# Tuning a minibinder against a bacterial sugar transferase

The target is N-acetylglucosaminyldiphosphoundecaprenol N-acetyl-beta-D-mannosaminyltransferase from Betaproteobacteria.

Target sequence: MHQIPLFGLKIEDTTLTDASANIVNDAKSGVQRKIYFVNAHCINIAAINIDYLSVLQDEALLFADGSGMRLAAGLAGFSLKDNVNGTDLFPLICHDAAVAGVRLALLGARPGIAQRCAENMKTQFPELDIAWVHDGYFKQDTEDDIIDAINRSGAEILFVAMGVPMQELWIARHMNKLRVPVLLGVGALFDFYSGTMPRAPHWMRRFGLEWLFRYAMEPRRMFVRYIVGNPVFIIRMLWRRLKGRKNLQEAVLLDGAK

Starting design, an 87-residue minibinder: MSEKEKRKKKIEELEKKMGKKIFAYLKILFKLFYKLFKTPDGDKKKKKALKKAILKVMKEYLIEYDAFMRLYMKLKAEDDDDDDYDY

Predicted starting complex, target first:
């Protein structure tokens, strides 16, 4: 698997199909993996959160998510093979896991959402084994019980849907206690597949306009992320590029430091 | 007004203020890029000065955005009605 340097991170350059196959094979082989998706929003957060940036730099497999990251890679002199976003990857993992007999666990989202996601995916992939499901609304003093339950489930892939950076920090904090080999931070993934959040039409996704669809659906909630955040990511990318192409490869922490 | 309502009002005010600021900065950057585009290739001194000005404006905005984002994320983390996250 080939990696490119971008924003101080090692980004996997791969296809959705290869990513899914490798994830399921690593899970079946008991190889420990932390897998995160990095989009423009993630870079904006990494610029102000040293703990999050450190977690992304600490032996994580990172996939470039979205048109912003593809554009940044291009300006840095690299060409990404695919848009390896979690929403498109998830049904491929479900298919490959069902074929390989690999068990999944879902942790996160509001009460009921992960369960509905699991039910929908089992309908689509009847052989899929989702061994354990829990929402993300649990108290810290029950965390050890949650981890014990995950370990007892026999799951080989755990999807954590708590949002950026909470899910990545949670995984990093607990990975030594978790017996599940493959761990993914997936944001709002369960909401999409639970039926509570529509996907953008195929033509919008193809043209890199999924962010616009998301904004149109929830303008008040998405305003800072897309209307303010996307221009900021573009400015950050261009600011670095105008200083030199090699600057796009460097970490974003302290870009806005005085 | 409750502390929860005060926090939500402050979040909304920050969102509105930052939205206005991004438009103001984009307007300035558009003007500078337009001037750079219209500057003849032979006028290297003016091109260099405009590039320096563009970099300075971009840096100023990144400083303001990162400060805003630190406060915004802190307030959102304290809010029981947290927005759902994307990956």
């Amino acid at each position: 698997m080939h990696q490119i340097p971008l924003f101080g991170l090692k980004i996997e350059d791969t296809t959705l199909t290869d990513a899914s196959a490798n994830i399921v094979n690593d899970a079946k082989s008991g190889v420990q993996r932390k897998i995160y998706f990095v989009n423009a929003h993630c870079i904006n957060i990494a610029a102000i959160n040293i703990d999050y940036l450190s977690v992304l730099q600490d032996e994580a497999l990172l996939f470039a998510d979205g048109s912003g990251m593809r554009l940044a890679a291009g300006l840095a002199g690299f060409s990404l093979k695919d848009n390896v976003n979690g929403t498109d990857l998830f049904p491929l993992i479900c298919h490959d896991a069902a074929v390989a007999g690999v068990r999944l666990a879902l942790l996160g989202a509001r009460p009921g959402i992960a369960q509905r996601c699991a039910e929908n995916m089992k309908t689509q992939f009847p052989e899929l084994d989702i061994a354990w499901v829990h929402d993300g609304y649990f108290k810290q003093d029950t965390e050890d019980d949650i981890i014990d339950a995950i370990n007892r489930s026999g799951a080989e892939i755990l999807f954590v849907a708590m949002g950026v950076p909470m899910q990545e920090l949670w995984i990093a904090r607990h990975m030594n206690k978790l017996r599940v080999p493959v761990l993914l931070g997936v944001g709002a993934l369960f909401d999409f597949y639970s039926g509570t959040m529509p996907r953008a039409p195929h033509w919008m996704r193809r043209f890199g306009l999924e962010w616009l669809f998301r904004y149109a659906m929830e303008p008040r909630r998405m305003f800072v992320r897309y209307i303010v955040g996307n221009p900021v990511f573009i400015i950050r990318m261009l600011w670095r590029r105008l200083k030199g192409r090699k600057n796009l490869q460097e970490a974003v922490l302290l870009d806005g430091a005085k | 007004m409750s502390e929860k309502e005060k926090r939500k009002k402050k979040i909304e005010e920050l969102e509105k203020k930052m939205g206005k600021k991004i438009f103001a900065y984009l307007k300035i950057l558009f003007k500078l890029f337009y001037k750079l585009f219209k500057t003849p290739d032979g006028d290297k001194k003016k091109k260099k000065a405009l590039k320096k000005a563009i970099l300075k404006v971009m840096k100023e905005y990144l400083i303001e955005y990162d400060a805003f984002m630190r406060l915004y994320m802190k307030l959102k983390a304290e809010d029981d009605d947290d927005d759902d996250y994307d990956y």

Nobody has measured binding here: every structure and outcome is a computed prediction.

The binder has two helices and an acidic tail. Its second helix does most of the touching, laying Leu55, Met58, Tyr61, Leu62, Tyr65 and Phe68 along a greasy target surface that includes Val224, Val228, Val232, Ile235, Trp239 and Leu242. Binder Asp66 forms a salt bridge with target Arg236, while the tail reaches the target loop around Ala188.

## 1. Y61L and Y85R

So here's the deal with the Y61L and Y85R candidate: it is predicted to bind better than the start. On the second helix, leucine keeps tyrosine's contacts with target Val232 and Ile235, so an aromatic ring seems unnecessary there. In the tail, position 85 trades a backbone hydrogen bond with target Ala188 for packing against target Met166, which arginine's long carbon stem may suit. Either swap could be responsible, and both enter the running best.

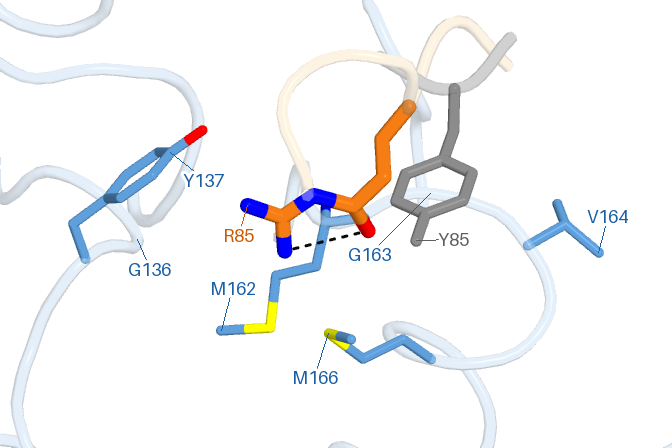
Y85R near target Tyr137, Met162 and Met166, with the old side chain gray, the new one orange and target residues blue. Each close-up shows one of several predicted models, with close polar atoms joined by dashes; a bond that most other predictions lack is treated as absent in the text.

## 2. Y65F and D84N

With Y65F and D84N installed, the binder is expected to match the running best. Phe65 keeps tyrosine's contacts with target Asn44, Val228, Gly229 and Val232, suggesting the hydroxyl adds little. Tail position 84 goes from grazing target Arg221 to resting on target Tyr137. Neither swap is kept.

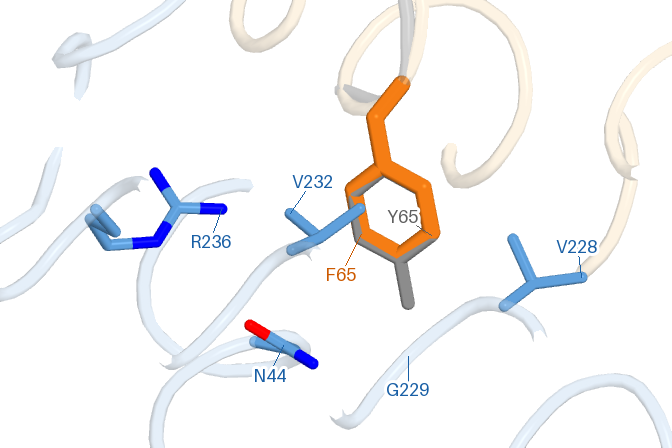
Y65F beside target Asn44, Val228, Gly229 and Val232.

## 3. L62H and D66P

Predicted affinity following L62H and D66P falls far below the running best. Binder Leu62 nestles against target Ile235, Arg236 and Trp239; the more polar histidine hydrogen-bonds to that arginine but loses the isoleucine. Pro66 still touches target Ile48, yet gives up the salt bridge to target Arg236 and probably strains the second helix. Either could do the damage, and both are dropped.

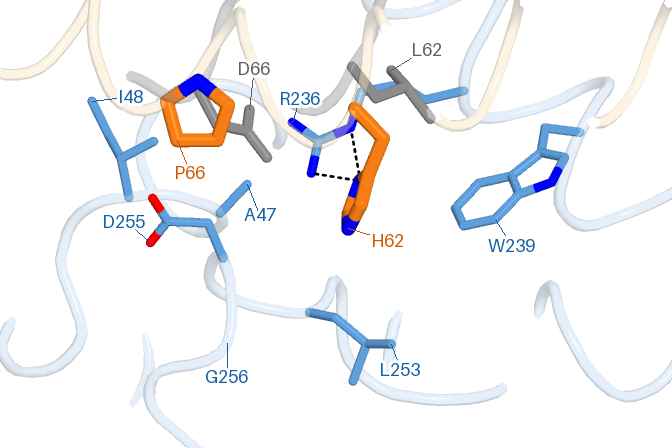
L62H and D66P with target Ile48, Arg236 and Trp239.

## 4. D81L and D86R

In the modelled complex, D81L with D86R is an affinity-neutral change. Tail position 81 has no lasting target contact either way, while position 86 moves from brushing target Met222 to lying against target Phe138. The tail finds different partners without a net gain, so the running best stands.

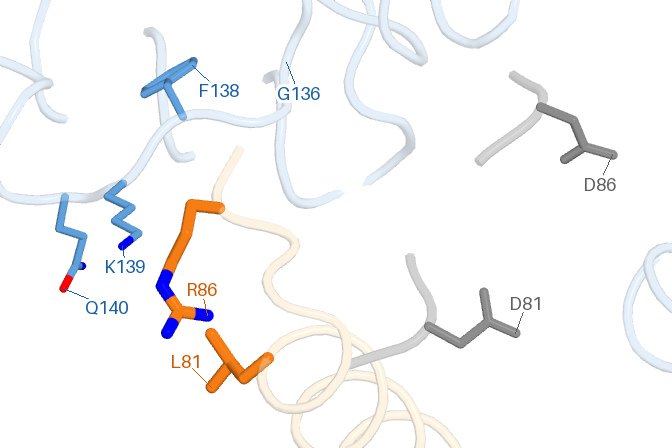
D86R and D81L near target Phe138, Lys139 and Gln140, with the old binder overlaid on the new pose.

## 5. E12K and Y65F

E12K and Y65F are predicted to leave the binder about as potent as the running best. On the first helix, Lys12 loses glutamate's salt bridge to target Arg220, which suggests that pairing is dispensable. Phe65 again preserves tyrosine's packing. Neither swap carries forward.

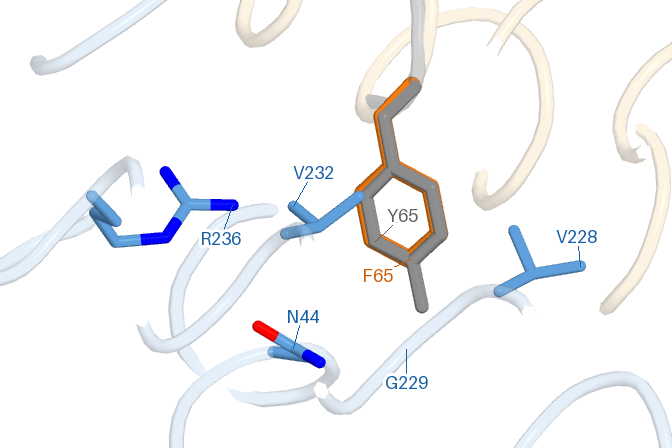
Y65F among target Asn44, Val228, Val232 and Arg236.

## 6. F68L and Y72Q

Here's the deal with F68L and Y72Q: predicted binding is far worse. Both original rings on the second helix press against target Val224. Leu68 loses that contact and Gln72 only skims it. The binder also shifts, and its first helix loses contacts with target Val224 and Ile235. Covering that valine may help seat the whole binder, though the swaps cannot be judged separately. Both are discarded.

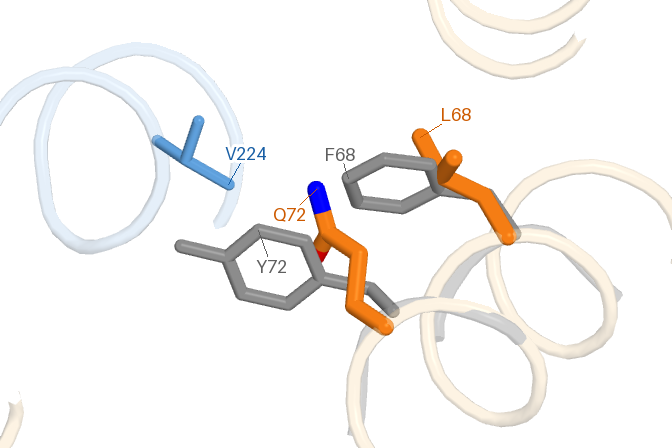
Y72Q and F68L around target Val224.

## 7. F23M and L62W

With F23M and L62W installed, the design is expected to be an inferior binder. On the first helix, Met23 loses phenylalanine's contact with target Ile227. Trp62 reaches target Asp255 but, like histidine earlier, lets go of target Ile235. Leucine may simply fit this spot better than a ring, although the loss at binder position 23 could also explain the result. Neither is kept.

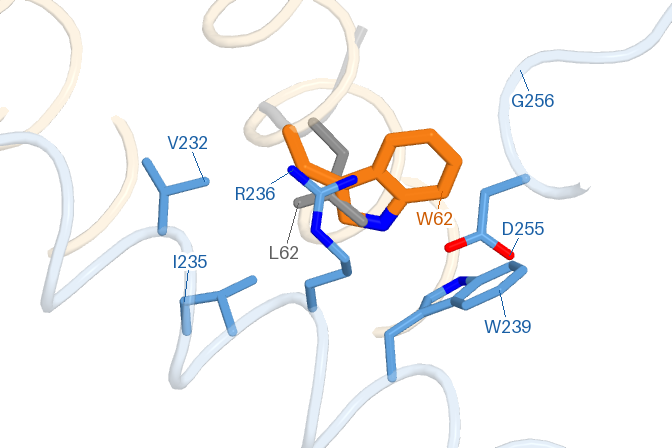
L62W beside target Ile235, Arg236, Trp239 and Asp255.

## 8. E12L and L55M

Computed affinity following E12L and L55M holds at about the level of the running best. Leu12 gives up the salt bridge to target Arg220. Met55, hydrophobic like leucine, keeps the second helix against target Trp239, Leu242 and Lys243, with its backbone hydrogen bond to the tryptophan intact. The running best is unchanged.

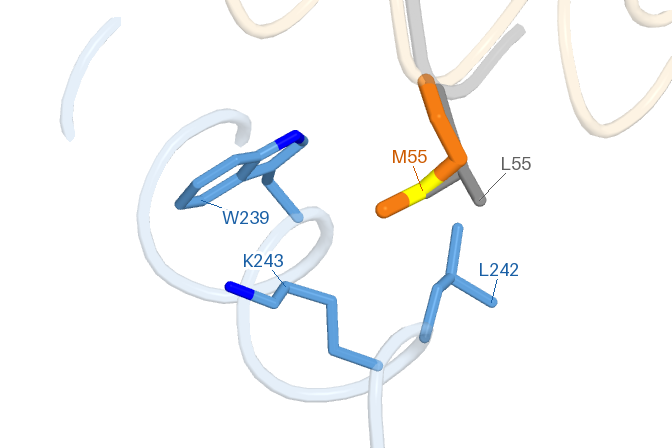
L55M against target Trp239, Leu242 and Lys243.

## 9. K35E and K59E

For the modelled complex, K35E plus K59E is affinity-neutral. Position 35 on the first helix has no persistent target partner. On the second, Glu59 leans on target Trp239 as lysine does, so the carbon stem may matter more than the charge. Both swaps are left behind.

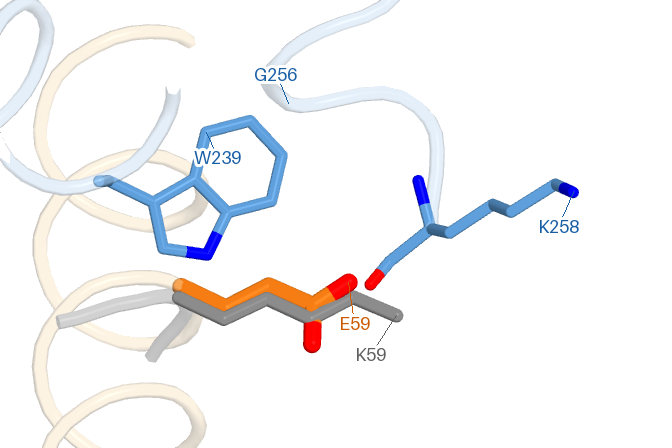
K59E near target Trp239, Gly256 and Lys258.

## 10. I22F and I63N

I22F and I63N should, by prediction, leave the binder about equally potent. On the first helix, the larger Phe22 keeps target Val228 and Val232 and adds target Pro231. On the second, Asn63 loses isoleucine's contact with target Gly256. The effects may cancel or both be small, and neither swap is adopted.

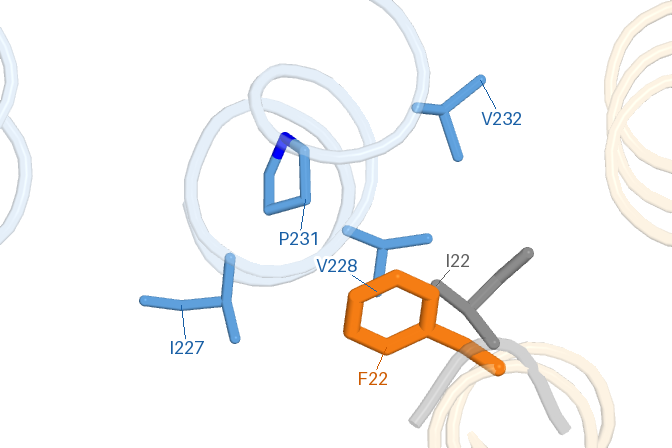
I22F with target Ile227, Val228, Pro231 and Val232.

## 11. Y65F and Y87P

The deal with Y65F and Y87P is that predicted binding stays about the same. Phe65 once more stands in for tyrosine. At the tail's tip, Pro87 loses tyrosine's contact with target Gly163 at no evident cost. The running best stays.

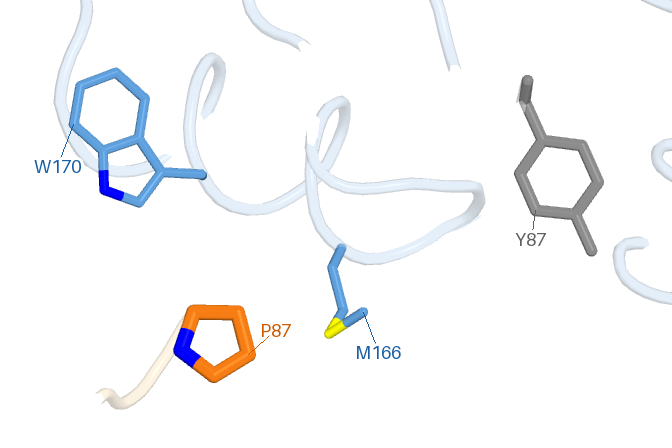
Y87P with target Met166 and Trp170, the old binder overlaid on the new pose.

## 12. Y72R and D82P

With Y72R and D82P installed, the design is predicted to be a superior binder. Arg72 retains tyrosine's packing against target Val224, plausibly because its stem offers reach that glutamine lacks. Pro82 settles against target Tyr137, whereas aspartate has no stable partner, and may stiffen the tail. Binder Arg85 and Asp86 also gain hydrogen bonds, to the target's Gly136 backbone and His41 respectively. The credit cannot be divided, and both swaps join the running best.

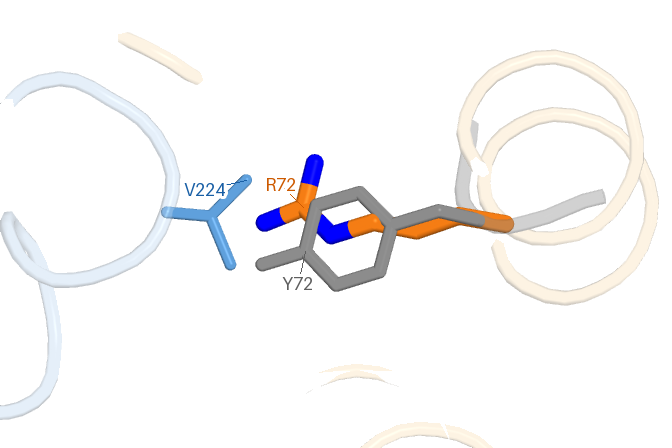
Y72R beside target Val224.

## 13. I22V and R70A

Predicted affinity following I22V and R70A is maintained relative to the new running best. Val22 touches target Pro231 instead of target Val228 and Val232, while binder Met18 picks up target Val228, perhaps compensating. On the second helix, the short Ala70 hardly reaches target Ile48, where arginine rests. Neither swap is kept.

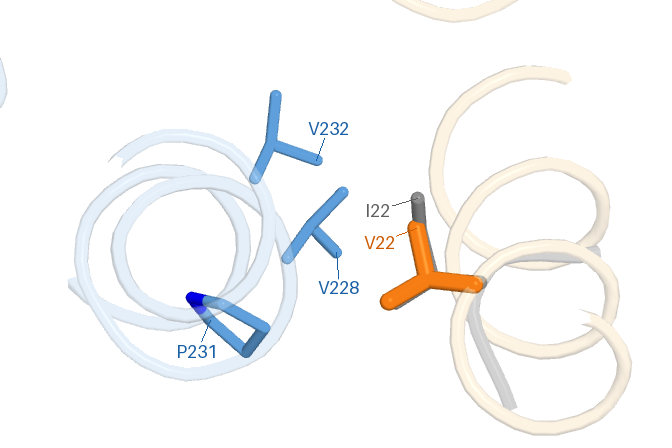
I22V near target Val228, Pro231 and Val232.

## 14. M18F and D83F

In the modelled complex, M18F with D83F is an affinity-reducing change. Phe18 firms up a marginal first-helix contact with target Val228. In the tail, however, Phe83 cannot make aspartate's hydrogen bond to target Tyr137, and the neighbouring bonds to target Gly136 and His41 vanish too. Losing that network is a plausible cause, though neither swap is tested alone. Both are dropped.

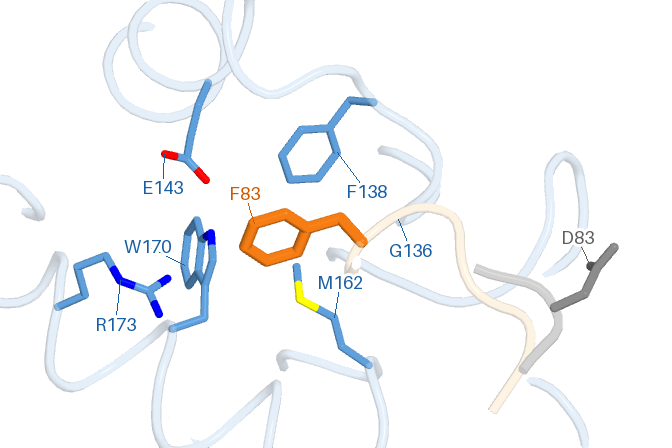
D83F near target Gly136, Phe138 and Met162, with the old binder overlaid on the new pose.

## What this target wants

The overall best is candidate 12, carrying Y61L, Y72R, D82P and Y85R. It is predicted to bind far better than the start, with a confidently modelled interface.

Final design: MSEKEKRKKKIEELEKKMGKKIFAYLKILFKLFYKLFKTPDGDKKKKKALKKAILKVMKELLIEYDAFMRLRMKLKAEDDDPDDRDY

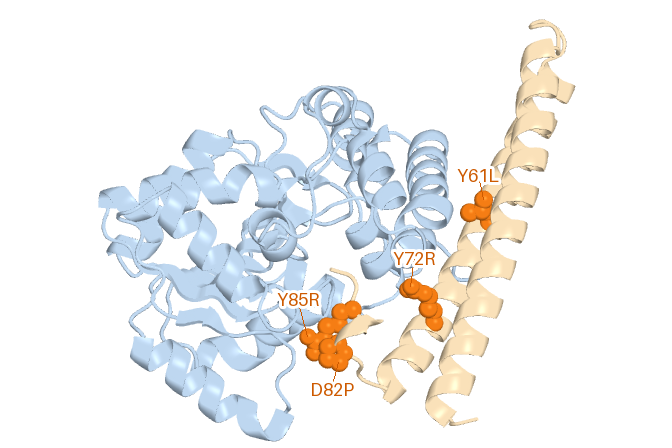
The final complex, with the target pale blue, the binder pale orange and the side chains changed from the start as orange spheres.

The predictions favor a hydrophobic helix face along the target's Val224 to Leu242 stretch. On the binder, that means leucine or methionine at 55, Met58, leucines at 61 and 62, and tyrosine or phenylalanine at 65, with Asp66 pairing with target Arg236. They also favor covering target Val224 with Phe68 and a long side chain at 72, and a tail where Pro82 packs while Asp83, Arg85 and Asp86 supply hydrogen bonds.

Binder positions 12, 22, 35, 59, 63 and 70 appear tolerant of the swaps tried. The warnings all come from paired swaps, but the predictions argue against rings at 62, proline at 66, shrinking 68 and 72 together, and trading the hydrogen bond at 83 for hydrophobic bulk.